The target is an HTH araC/xylS-type domain-containing protein from an unclassified Mycobacterium.

Target sequence: MAAALAYTKEHLDSVTSEEVSRAVAVSERTLRRLFAETIGISWRTYLLHARMLRAMALLAGPEQSVQATATAVGFENLSSFTRCFSQFCGQTPSAYRARAREEL

Starting nanobody, numbered sequentially along the chain: QVQLQESGGGSVQAGGSLKLSCAASGRTFGIAPMGWFRQAPGQDREFVATISIVGTTDYADSVKGRFTISRDNAKNTGYLQMNSLKPEDTAVYYCAAALFVYSRDPSNYQYWGQGTQVTVSS

Folding the sequences together gives this model.
């Protein structure tokens, strides 16, 4: 389990459940069961959560555009990123970045 | 598995105040929004307040201006300060937490406490 979490976090921008399964030498079915039993959520939900935390960190940093952040965390289009981020944080990526910079 | 435990409930006279706490324990990985819901006898569970992982808040109209939600992310704990309490606020108050979606909708919350009774006497 720890290896699956570590691999996912190291490859946030491109990783698939198939890749993780191969990296830790289990079937995809076994990986799904271990996530449900150990973490209590799906691997895809874990990935999305990890991507959003990374996005928060990048947006709080200096000189990071919303579009560059979306790409860096594995989103192919800005509108999908913005929707997911807004659901996660309760505000848009732009609003979050502006707020984070004011608190510096 | 995440466990949520509410505390701070009790009985108070109208106009009084209470502060509820919700401590998350166990596998608290990635708790994002935290919320409070309430249920009076014979009624459906009602949204009270929610707070996102970054502190964005939303309140039911019936409590806005009287209740304040807050959280301490380092302690995995949420709080609900309830001021100017009314008999209509009498209910079991439930803490809820979600891994992702910031929402008023209880179906978006995966973890729930057992509830704490708040009773407001006239």
């Amino acid at each position: 389990m720890a290896a699956a979490l570590a691999y996912t976090k190291e490859h946030l921008d491109s990783v698939t459940s198939e890749e993780v399964s191969r990296a830790v030498a289990v079937s995809e079915r076994t990986l799904r069961r271990l996530f449900a039993e150990t973490i209590g959520i799906s691997w895809r939900t874990y990935l999305l959560h990890a991507r959003m935390l990374r996005a928060m960190a990048l947006l709080a940093g200096p000189e990071q555009s919303v579009q560059a952040t979306a790409t860096a965390v594995g989103f192919e289009n800005l509108s999908s990123f913005t929707r997911c981020f807004s659901q996660f944080c309760g505000q848009t990526p732009s609003a979050y970045r502006a707020r984070a910079r004011e608190e510096l | 598995q995440v466990q949520l435990q509410e505390s701070g409930g009790g009985s108070v006279q109208a106009g009084g105040s209470l502060k509820l706490s919700c401590a998350a324990s166990g596998r608290t990985f990635g708790i994002a929004p935290m919320g409070w819901f309430r249920q009076a006898p014979g009624q459906d569970r009602e949204f009270v307040a929610t707070i996102s992982i970054v502190g964005t808040t939303d309140y039911a109209d019936s409590v806005k201006g009287r209740f304040t939600i807050s959280r301490d992310n380092a302690k995995n704990t949420g709080y609900l300060q309830m001021n100017s309490l009314k008999p209509e606020d009498t209910a079991v108050y439930y803490c809820a937490a979600a891994l992702f979606v910031y929402s008023r909708d209880p179906s978006n919350y995966q973890y729930w406490g057992q509830g704490t009774q708040v009773t407001v006497s006239s």

Every structure and binding outcome here comes from prediction, not measurement.

## Design 1

Problem: Binder T56, in CDR2, lies against target G90 and hydrogen-bonds to Q91 and the C89 backbone. What does T56→W do?

Solution: Predicted binding is greatly reduced, and the starting nanobody remains the current lead. No reliable complex emerges. Tryptophan lacks threonine's hydroxyl and is probably too bulky beside this target loop.

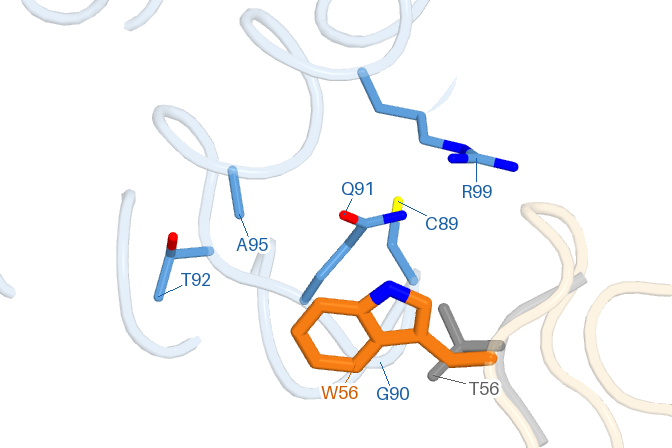
T56→W near target C89, G90 and Q91, with the old side chain gray, the new one orange and target residues blue. In every panel, a dashed line is a polar contact in that particular model; the discussion ignores those that don't recur across predictions.

## Design 2

Problem: In the binder, F29 touches target I39, I31 grazes target H49, and G55 has no steady partner. How does F29→M/I31→T/G55→D fare?

Solution: The predicted effect is strongly negative, so the current lead stays. With no dependable pose, the loss cannot be traced to any one replacement.

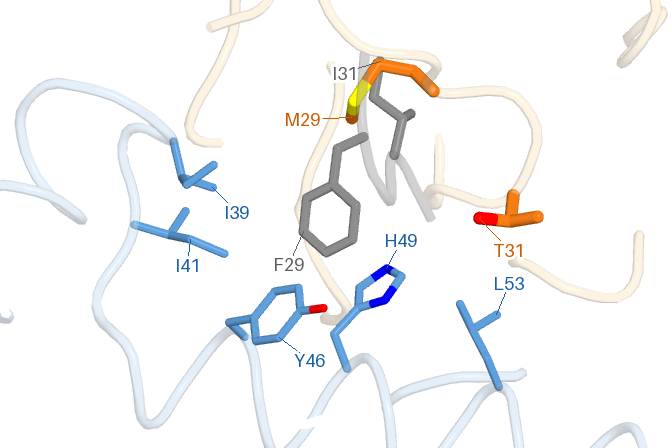
I31→T and F29→M, overlaid on the earlier pose near target I39, Y46 and H49.

## Design 3

Problem: Binder R27 hydrogen-bonds to the target backbone at E37 and T38. Binder Y102 pairs backbones with target Q87 and rests against G90. What follows from R27→N/Y102→L?

Solution: Predicted affinity decreases sharply, and neither replacement is kept. The binder's placement becomes uncertain. Shorter side chains may give up support at both edges of the site, though their effects are not separated.

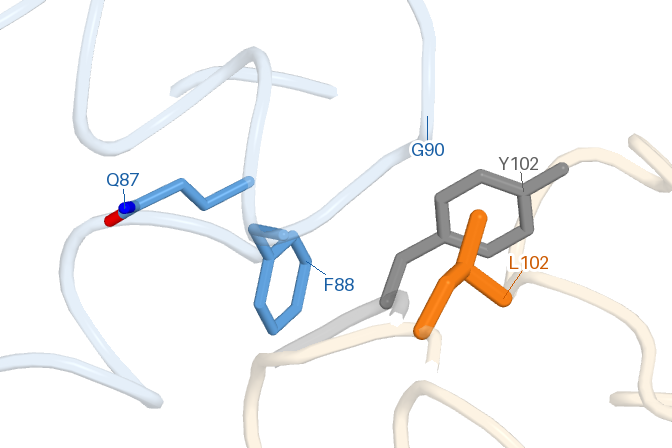
Y102→L beside target Q87, F88 and G90.

## Design 4

Problem: Binder F29 meets target I39, binder S52 hydrogen-bonds to the target's C89 backbone, and binder I53 covers target M56 and F88. What happens with F29→Y/S52→R/I53→E?

Solution: The combination is computed to be highly unfavorable and is dropped. No convincing pose is found. Arginine may crowd the target loop, and glutamate would bring charge to a nonpolar patch, but neither is tested alone.

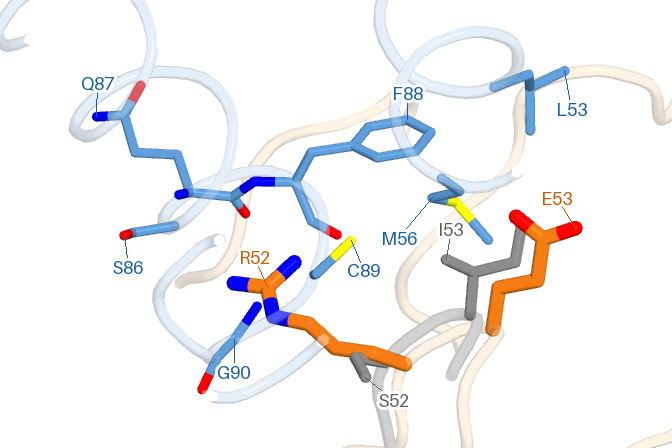
S52→R and I53→E, overlaid on the earlier pose near target M56, F88 and C89.

## Design 5

Problem: Binder G30, in CDR1, hydrogen-bonds through its backbone to target H49. What is the effect of G30→Q?

Solution: Predicted binding is improved, and this design becomes the current lead. Q30 keeps the backbone bond and reaches target L53. Elsewhere, binder I53 meets target C89, binder Q110 meets target I41, and binder Y111 hydrogen-bonds to the target's I39 backbone. Glutamine probably adds contact surface and may steady a loop that glycine leaves flexible.

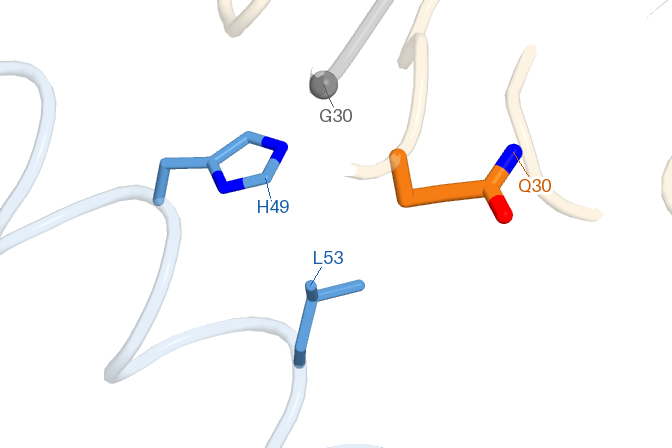
G30→Q beside target H49 and L53.

## Design 6

Problem: Binder F29 touches target I39 and Y46. Binder V54 contacts target C89, Q91 and Y96, with a backbone hydrogen bond to R99, while binder V101 brushes target Q87. How does F29→Y/V54→A/V101→N compare?

Solution: Predicted affinity increases, making this the current lead. Y29 retains target I39, A54 retains target C89, Y96 and R99, and N101 stays marginal. The contacts do not explain the gain. Alanine may fit more comfortably, but the credit belongs to the whole set.

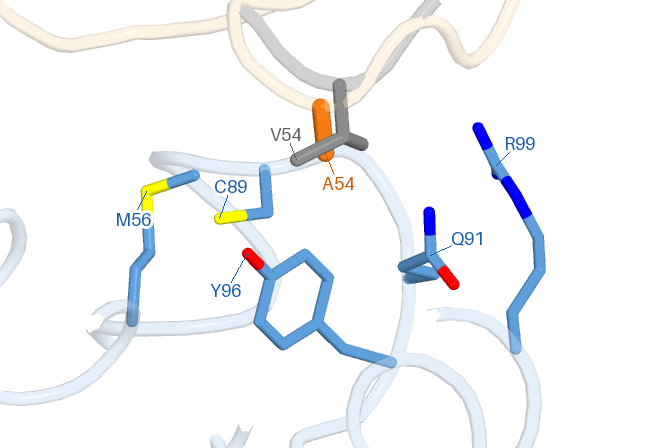
V54→A among target C89, Q91, Y96 and R99.

## Design 7

Problem: Binder A54 sits against target C89 and Y96, its backbone bonded to R99. What does A54→G do?

Solution: The predicted effect is negative, so alanine stays. G54 trades those contacts for a backbone hydrogen bond to target Q91. Binder T56 switches its hydrogen bonding from target C89 and Q91 to G90. Alanine's methyl group probably fills a small space and keeps CDR2 aligned.

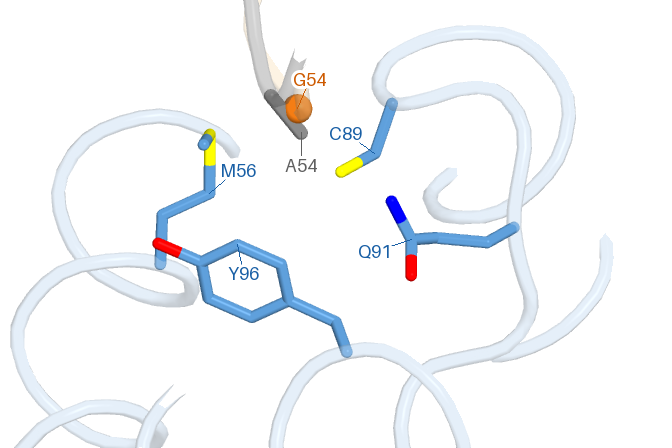
A54→G near target C89, Q91 and Y96.

## Design 8

Problem: Binder I53 touches target M56, F88 and C89, binder A54 meets target C89, Y96 and R99, and binder G55 skims R99. What comes of I53→V/A54→S/G55→Q?

Solution: Predicted binding is reduced, and the current lead stands. S54 adds hydrogen bonds to target C89 and Q91, but V53 loses C89 and Q55 finds no steady partner. Contacts farther away also lapse, including binder Q30 with target L53. The new bonds may not repay the cost of burying a hydroxyl, although serine's role is not isolated.

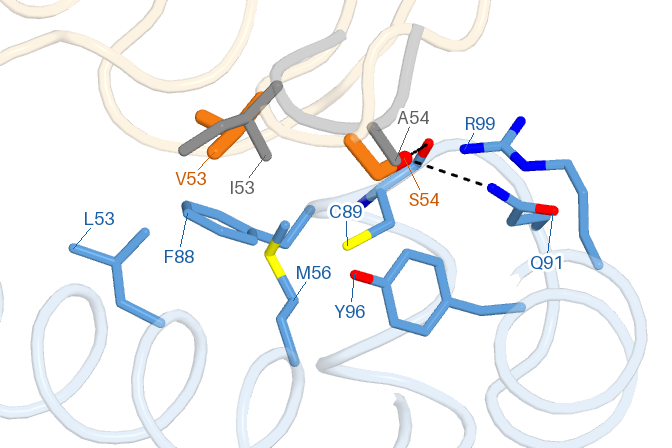
A54→S and I53→V near target M56, F88, C89 and Q91.

## Design 9

Problem: Binder F100, in CDR3, nestles among target L48, H49, M52, C84 and F88. How does F100→W fare?

Solution: Predicted affinity decreases steeply, so phenylalanine is retained. W100 keeps the same neighbors and adds target Q87, but binder Q30 leaves target H49 and L53 for I39 and I41. Binder L99 also loses H49. The larger ring probably displaces the surrounding loops to fit the pocket.

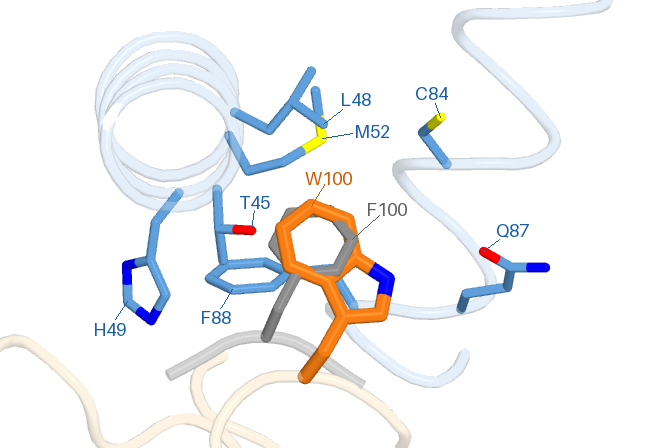
F100→W among target L48, H49, M52, C84 and F88.

## Design 10

Problem: Binder I53 lies against target M56, F88 and C89. What does I53→V do alone?

Solution: Predicted binding is essentially unchanged, and the current lead keeps isoleucine. V53 loses target C89 but still covers M56 and F88, which seems sufficient. This suggests that the loss in design 8 involves its other replacements.

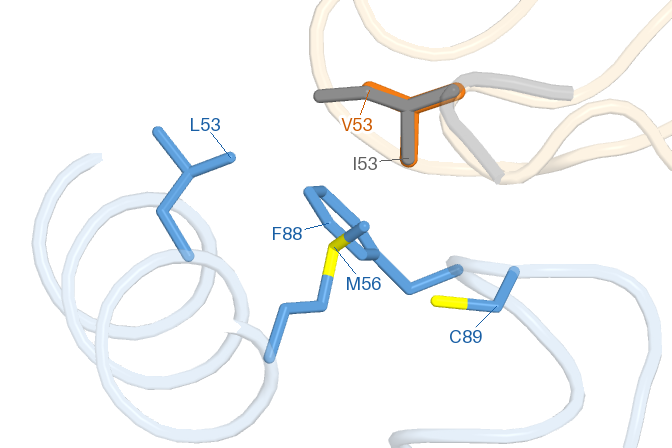
I53→V beside target M56, F88 and C89.

## Design 11

Problem: Binder A54 contacts target C89, Y96 and R99, binder G55 grazes R99, and binder Y102 meets target Q87 and G90. What follows from A54→L/G55→Y/Y102→T?

Solution: This set is computed to be very unfavorable and is discarded. The binder has no well-defined placement. Added bulk in CDR2 could clash with the target, and losing the ring at binder position 102 could also contribute.

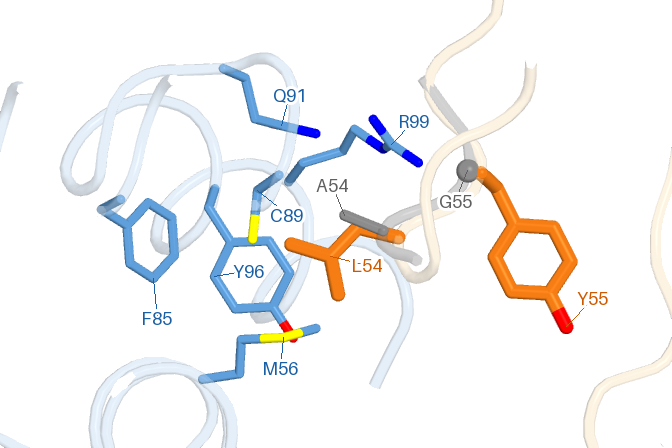
A54→L and G55→Y, overlaid on the earlier pose near target C89, Y96 and R99.

## Design 12

Problem: Binder Y29 leans on target I39, and binder A54 touches target C89 and Y96 while its backbone bonds to R99. What happens with Y29→H/A54→P?

Solution: Predicted binding is much reduced, leaving the current lead in place. No trustworthy pose results. Proline may distort the CDR2 turn, and histidine is less suited to a nonpolar neighbor; either could be responsible.

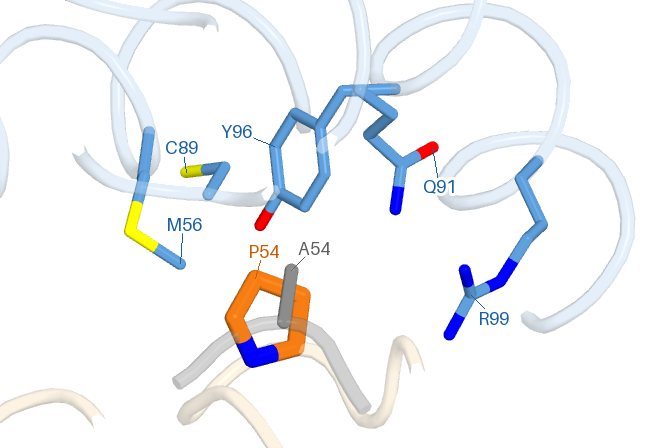
A54→P, overlaid on the earlier pose near target C89, Y96 and R99.

## Design 13

Problem: Binder S52 touches target C89 and hydrogen-bonds to its backbone. What is the effect of S52→E?

Solution: The predicted effect is severely negative, and serine stays. The complex cannot be modelled with confidence. Glutamate is probably too long here, and its carboxylate cannot donate a hydrogen bond to a backbone carbonyl as serine's hydroxyl can.

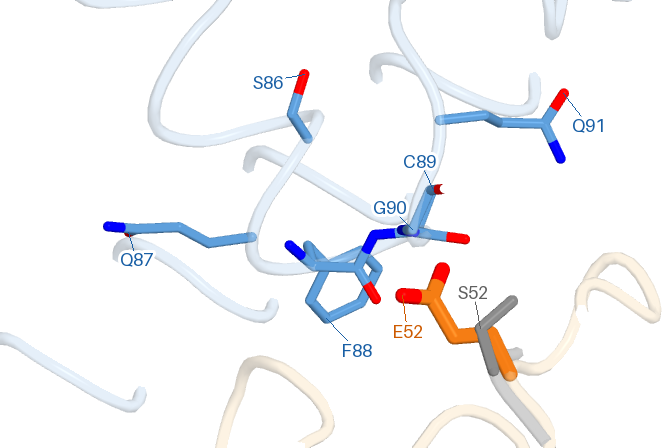
S52→E, overlaid on the earlier pose near target F88, C89 and G90.

## Design 14

Problem: Binder L99 rests against target I41 and H49. How does L99→H compare?

Solution: Predicted affinity decreases, so the replacement is set aside. H99 holds target I41 but loses H49, and binder Q30 shifts its hydrogen bonding from target H49 to I39. The more polar histidine may cover this patch less well, letting CDR1 slip.

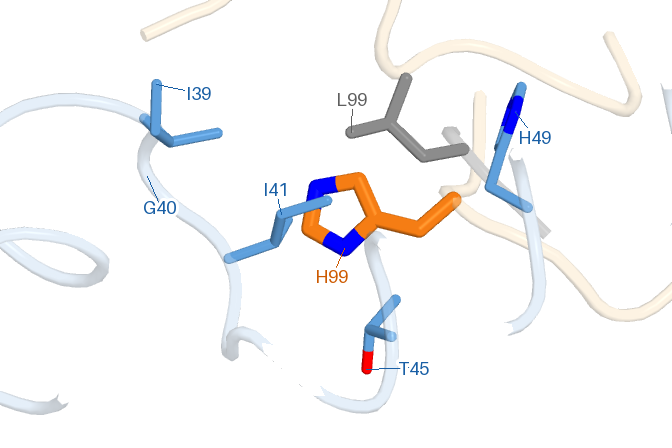
L99→H near target I39, I41 and H49.

## Design 15

Problem: Binder A32 touches target F88, binder T56 hydrogen-bonds to target C89 and Q91, and binder L99 spans target I41 and H49. What comes of A32→S/T56→N/L99→R?

Solution: The design is computed to be strongly unfavorable and is not kept. S32 gains a hydrogen bond to the target's F88 backbone, N56 bonds to target G90 in place of C89 and Q91, and R99 retains only target I41. Binder Q30 also loses its bond to target H49. Together, these disruptions probably outweigh the new bonds.

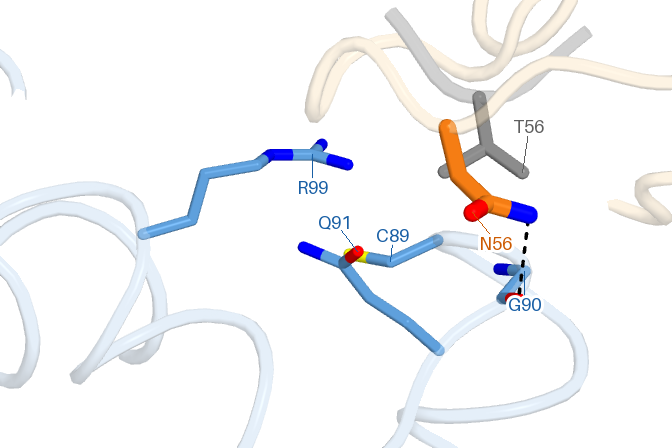
T56→N beside target C89, G90 and Q91.

## Design 16

Problem: Binder A32 sits against target F88. What does A32→L do?

Solution: Predicted binding is sharply reduced, so alanine remains. No credible pose is obtained. Leucine's chemistry suits an aromatic neighbor, so the likely obstacle is lack of room.

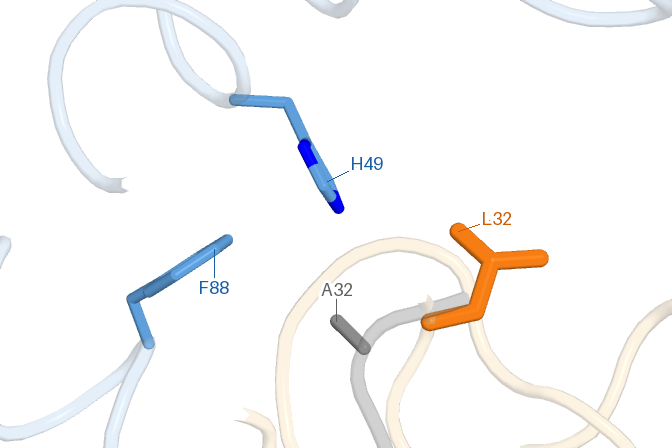
A32→L near target H49 and F88.

## Design 17

Problem: Binder Y29 contacts target I39. How does Y29→S fare?

Solution: Predicted affinity decreases greatly, and the current lead holds. S29 only brushes target H49, while binder Q30, L99 and Q110 lose their respective contacts with target L53, H49 and I41. A sizeable side chain with nonpolar surface seems to brace this side of the interface.

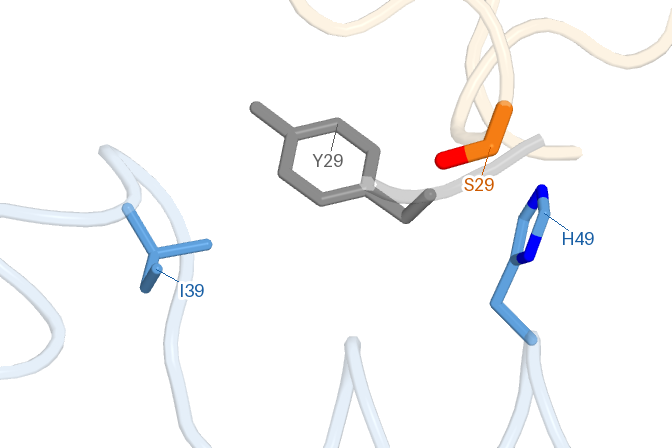
Y29→S near target I39 and H49.

## Design 18

Problem: Binder Y29 touches target I39, and binder L99 meets target I41 and H49. What follows from Y29→M/L99→Y?

Solution: The predicted effect is positive, and this design becomes the current lead. M29 reaches target I41, Y46 and H49, and Y99 keeps I41 and H49, although binder Q110 loses I41. Flexible methionine and a broad tyrosine ring may cover this patch better together, but neither is tested alone.

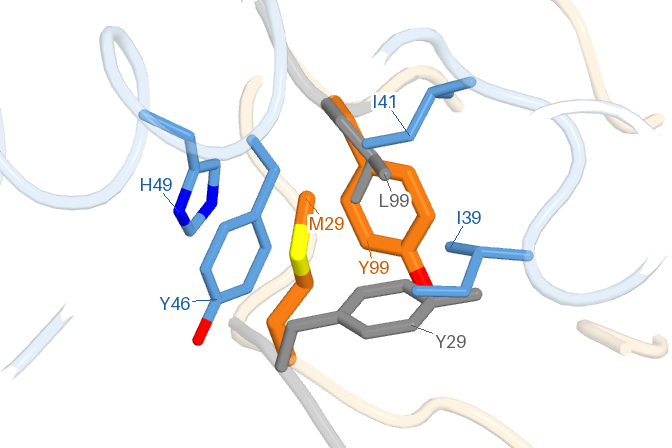
L99→Y and Y29→M around target I39, I41, Y46 and H49.

## Design 19

Problem: Binder I53 contacts target M56, F88 and C89, binder F100 fills the pocket around target M52, and binder Y102 meets target Q87 and G90. What happens with I53→K/F100→T/Y102→N?

Solution: Predicted binding is greatly reduced, and the set is rejected. The binder adopts a different pose, with K53 at target I39 and G40, T100 at target Y46, and N102 lacking a steady partner. Removing so much nonpolar surface probably undoes the original anchoring.

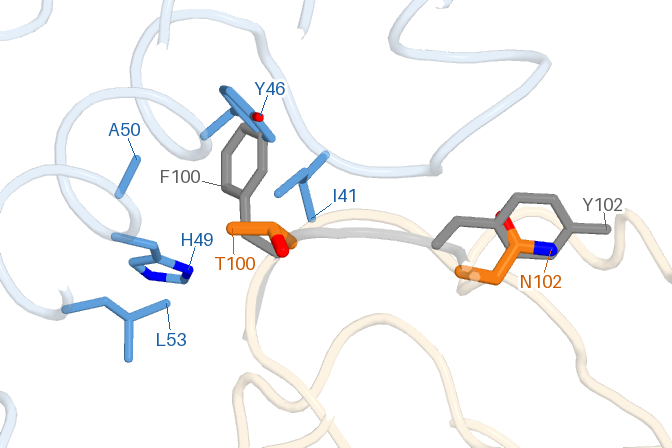
F100→T and Y102→N near target I41, Y46 and H49, with the old binder overlaid on the new pose.

## What the predictions favor

Design 18 is the best overall, carrying F29→M/G30→Q/V54→A/L99→Y/V101→N. Its predicted binding is greatly improved over the start, and its interface is modelled with confidence.

Final sequence: QVQLQESGGGSVQAGGSLKLSCAASGRTMQIAPMGWFRQAPGQDREFVATISIAGTTDYADSVKGRFTISRDNAKNTGYLQMNSLKPEDTAVYYCAAAYFNYSRDPSNYQYWGQGTQVTVSS

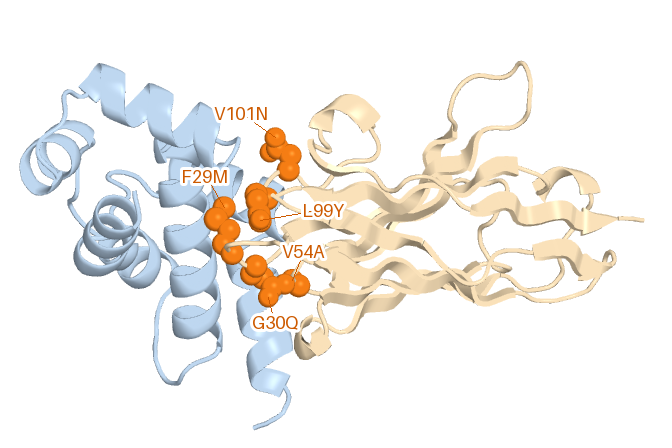
The final complex, with the target pale blue, the binder pale orange and side chains that differ from the start as orange spheres.

The predictions favor a closely fitted nonpolar center. Binder F100 fills the pocket formed by target L48, H49, M52, C84 and F88. Beside it, a small alanine at binder position 32 meets target F88, and isoleucine or valine at binder position 53 covers target M56 and F88.

Along target residues Q87 to Q91, they favor hydrogen bonds from the small hydroxyl side chains of binder S52 and T56 and from the backbone of binder Y102. Binder position 54 is best served by a small nonpolar side chain against target C89 and Y96.

Around target I41, Y46 and H49 there appears to be more room. The predictions favor substantial, largely nonpolar side chains at binder positions 29 and 99, with methionine and tyrosine the best pair tried, and glutamine at binder position 30 with its backbone bonded to target H49.

The changes to avoid, by these predictions, are extra bulk at binder positions 32, 56 and 100, a long charged side chain at 52, glycine at 54, serine at 29 and histidine at 99. Charge at 53 is also suspect, though it appears only alongside other replacements.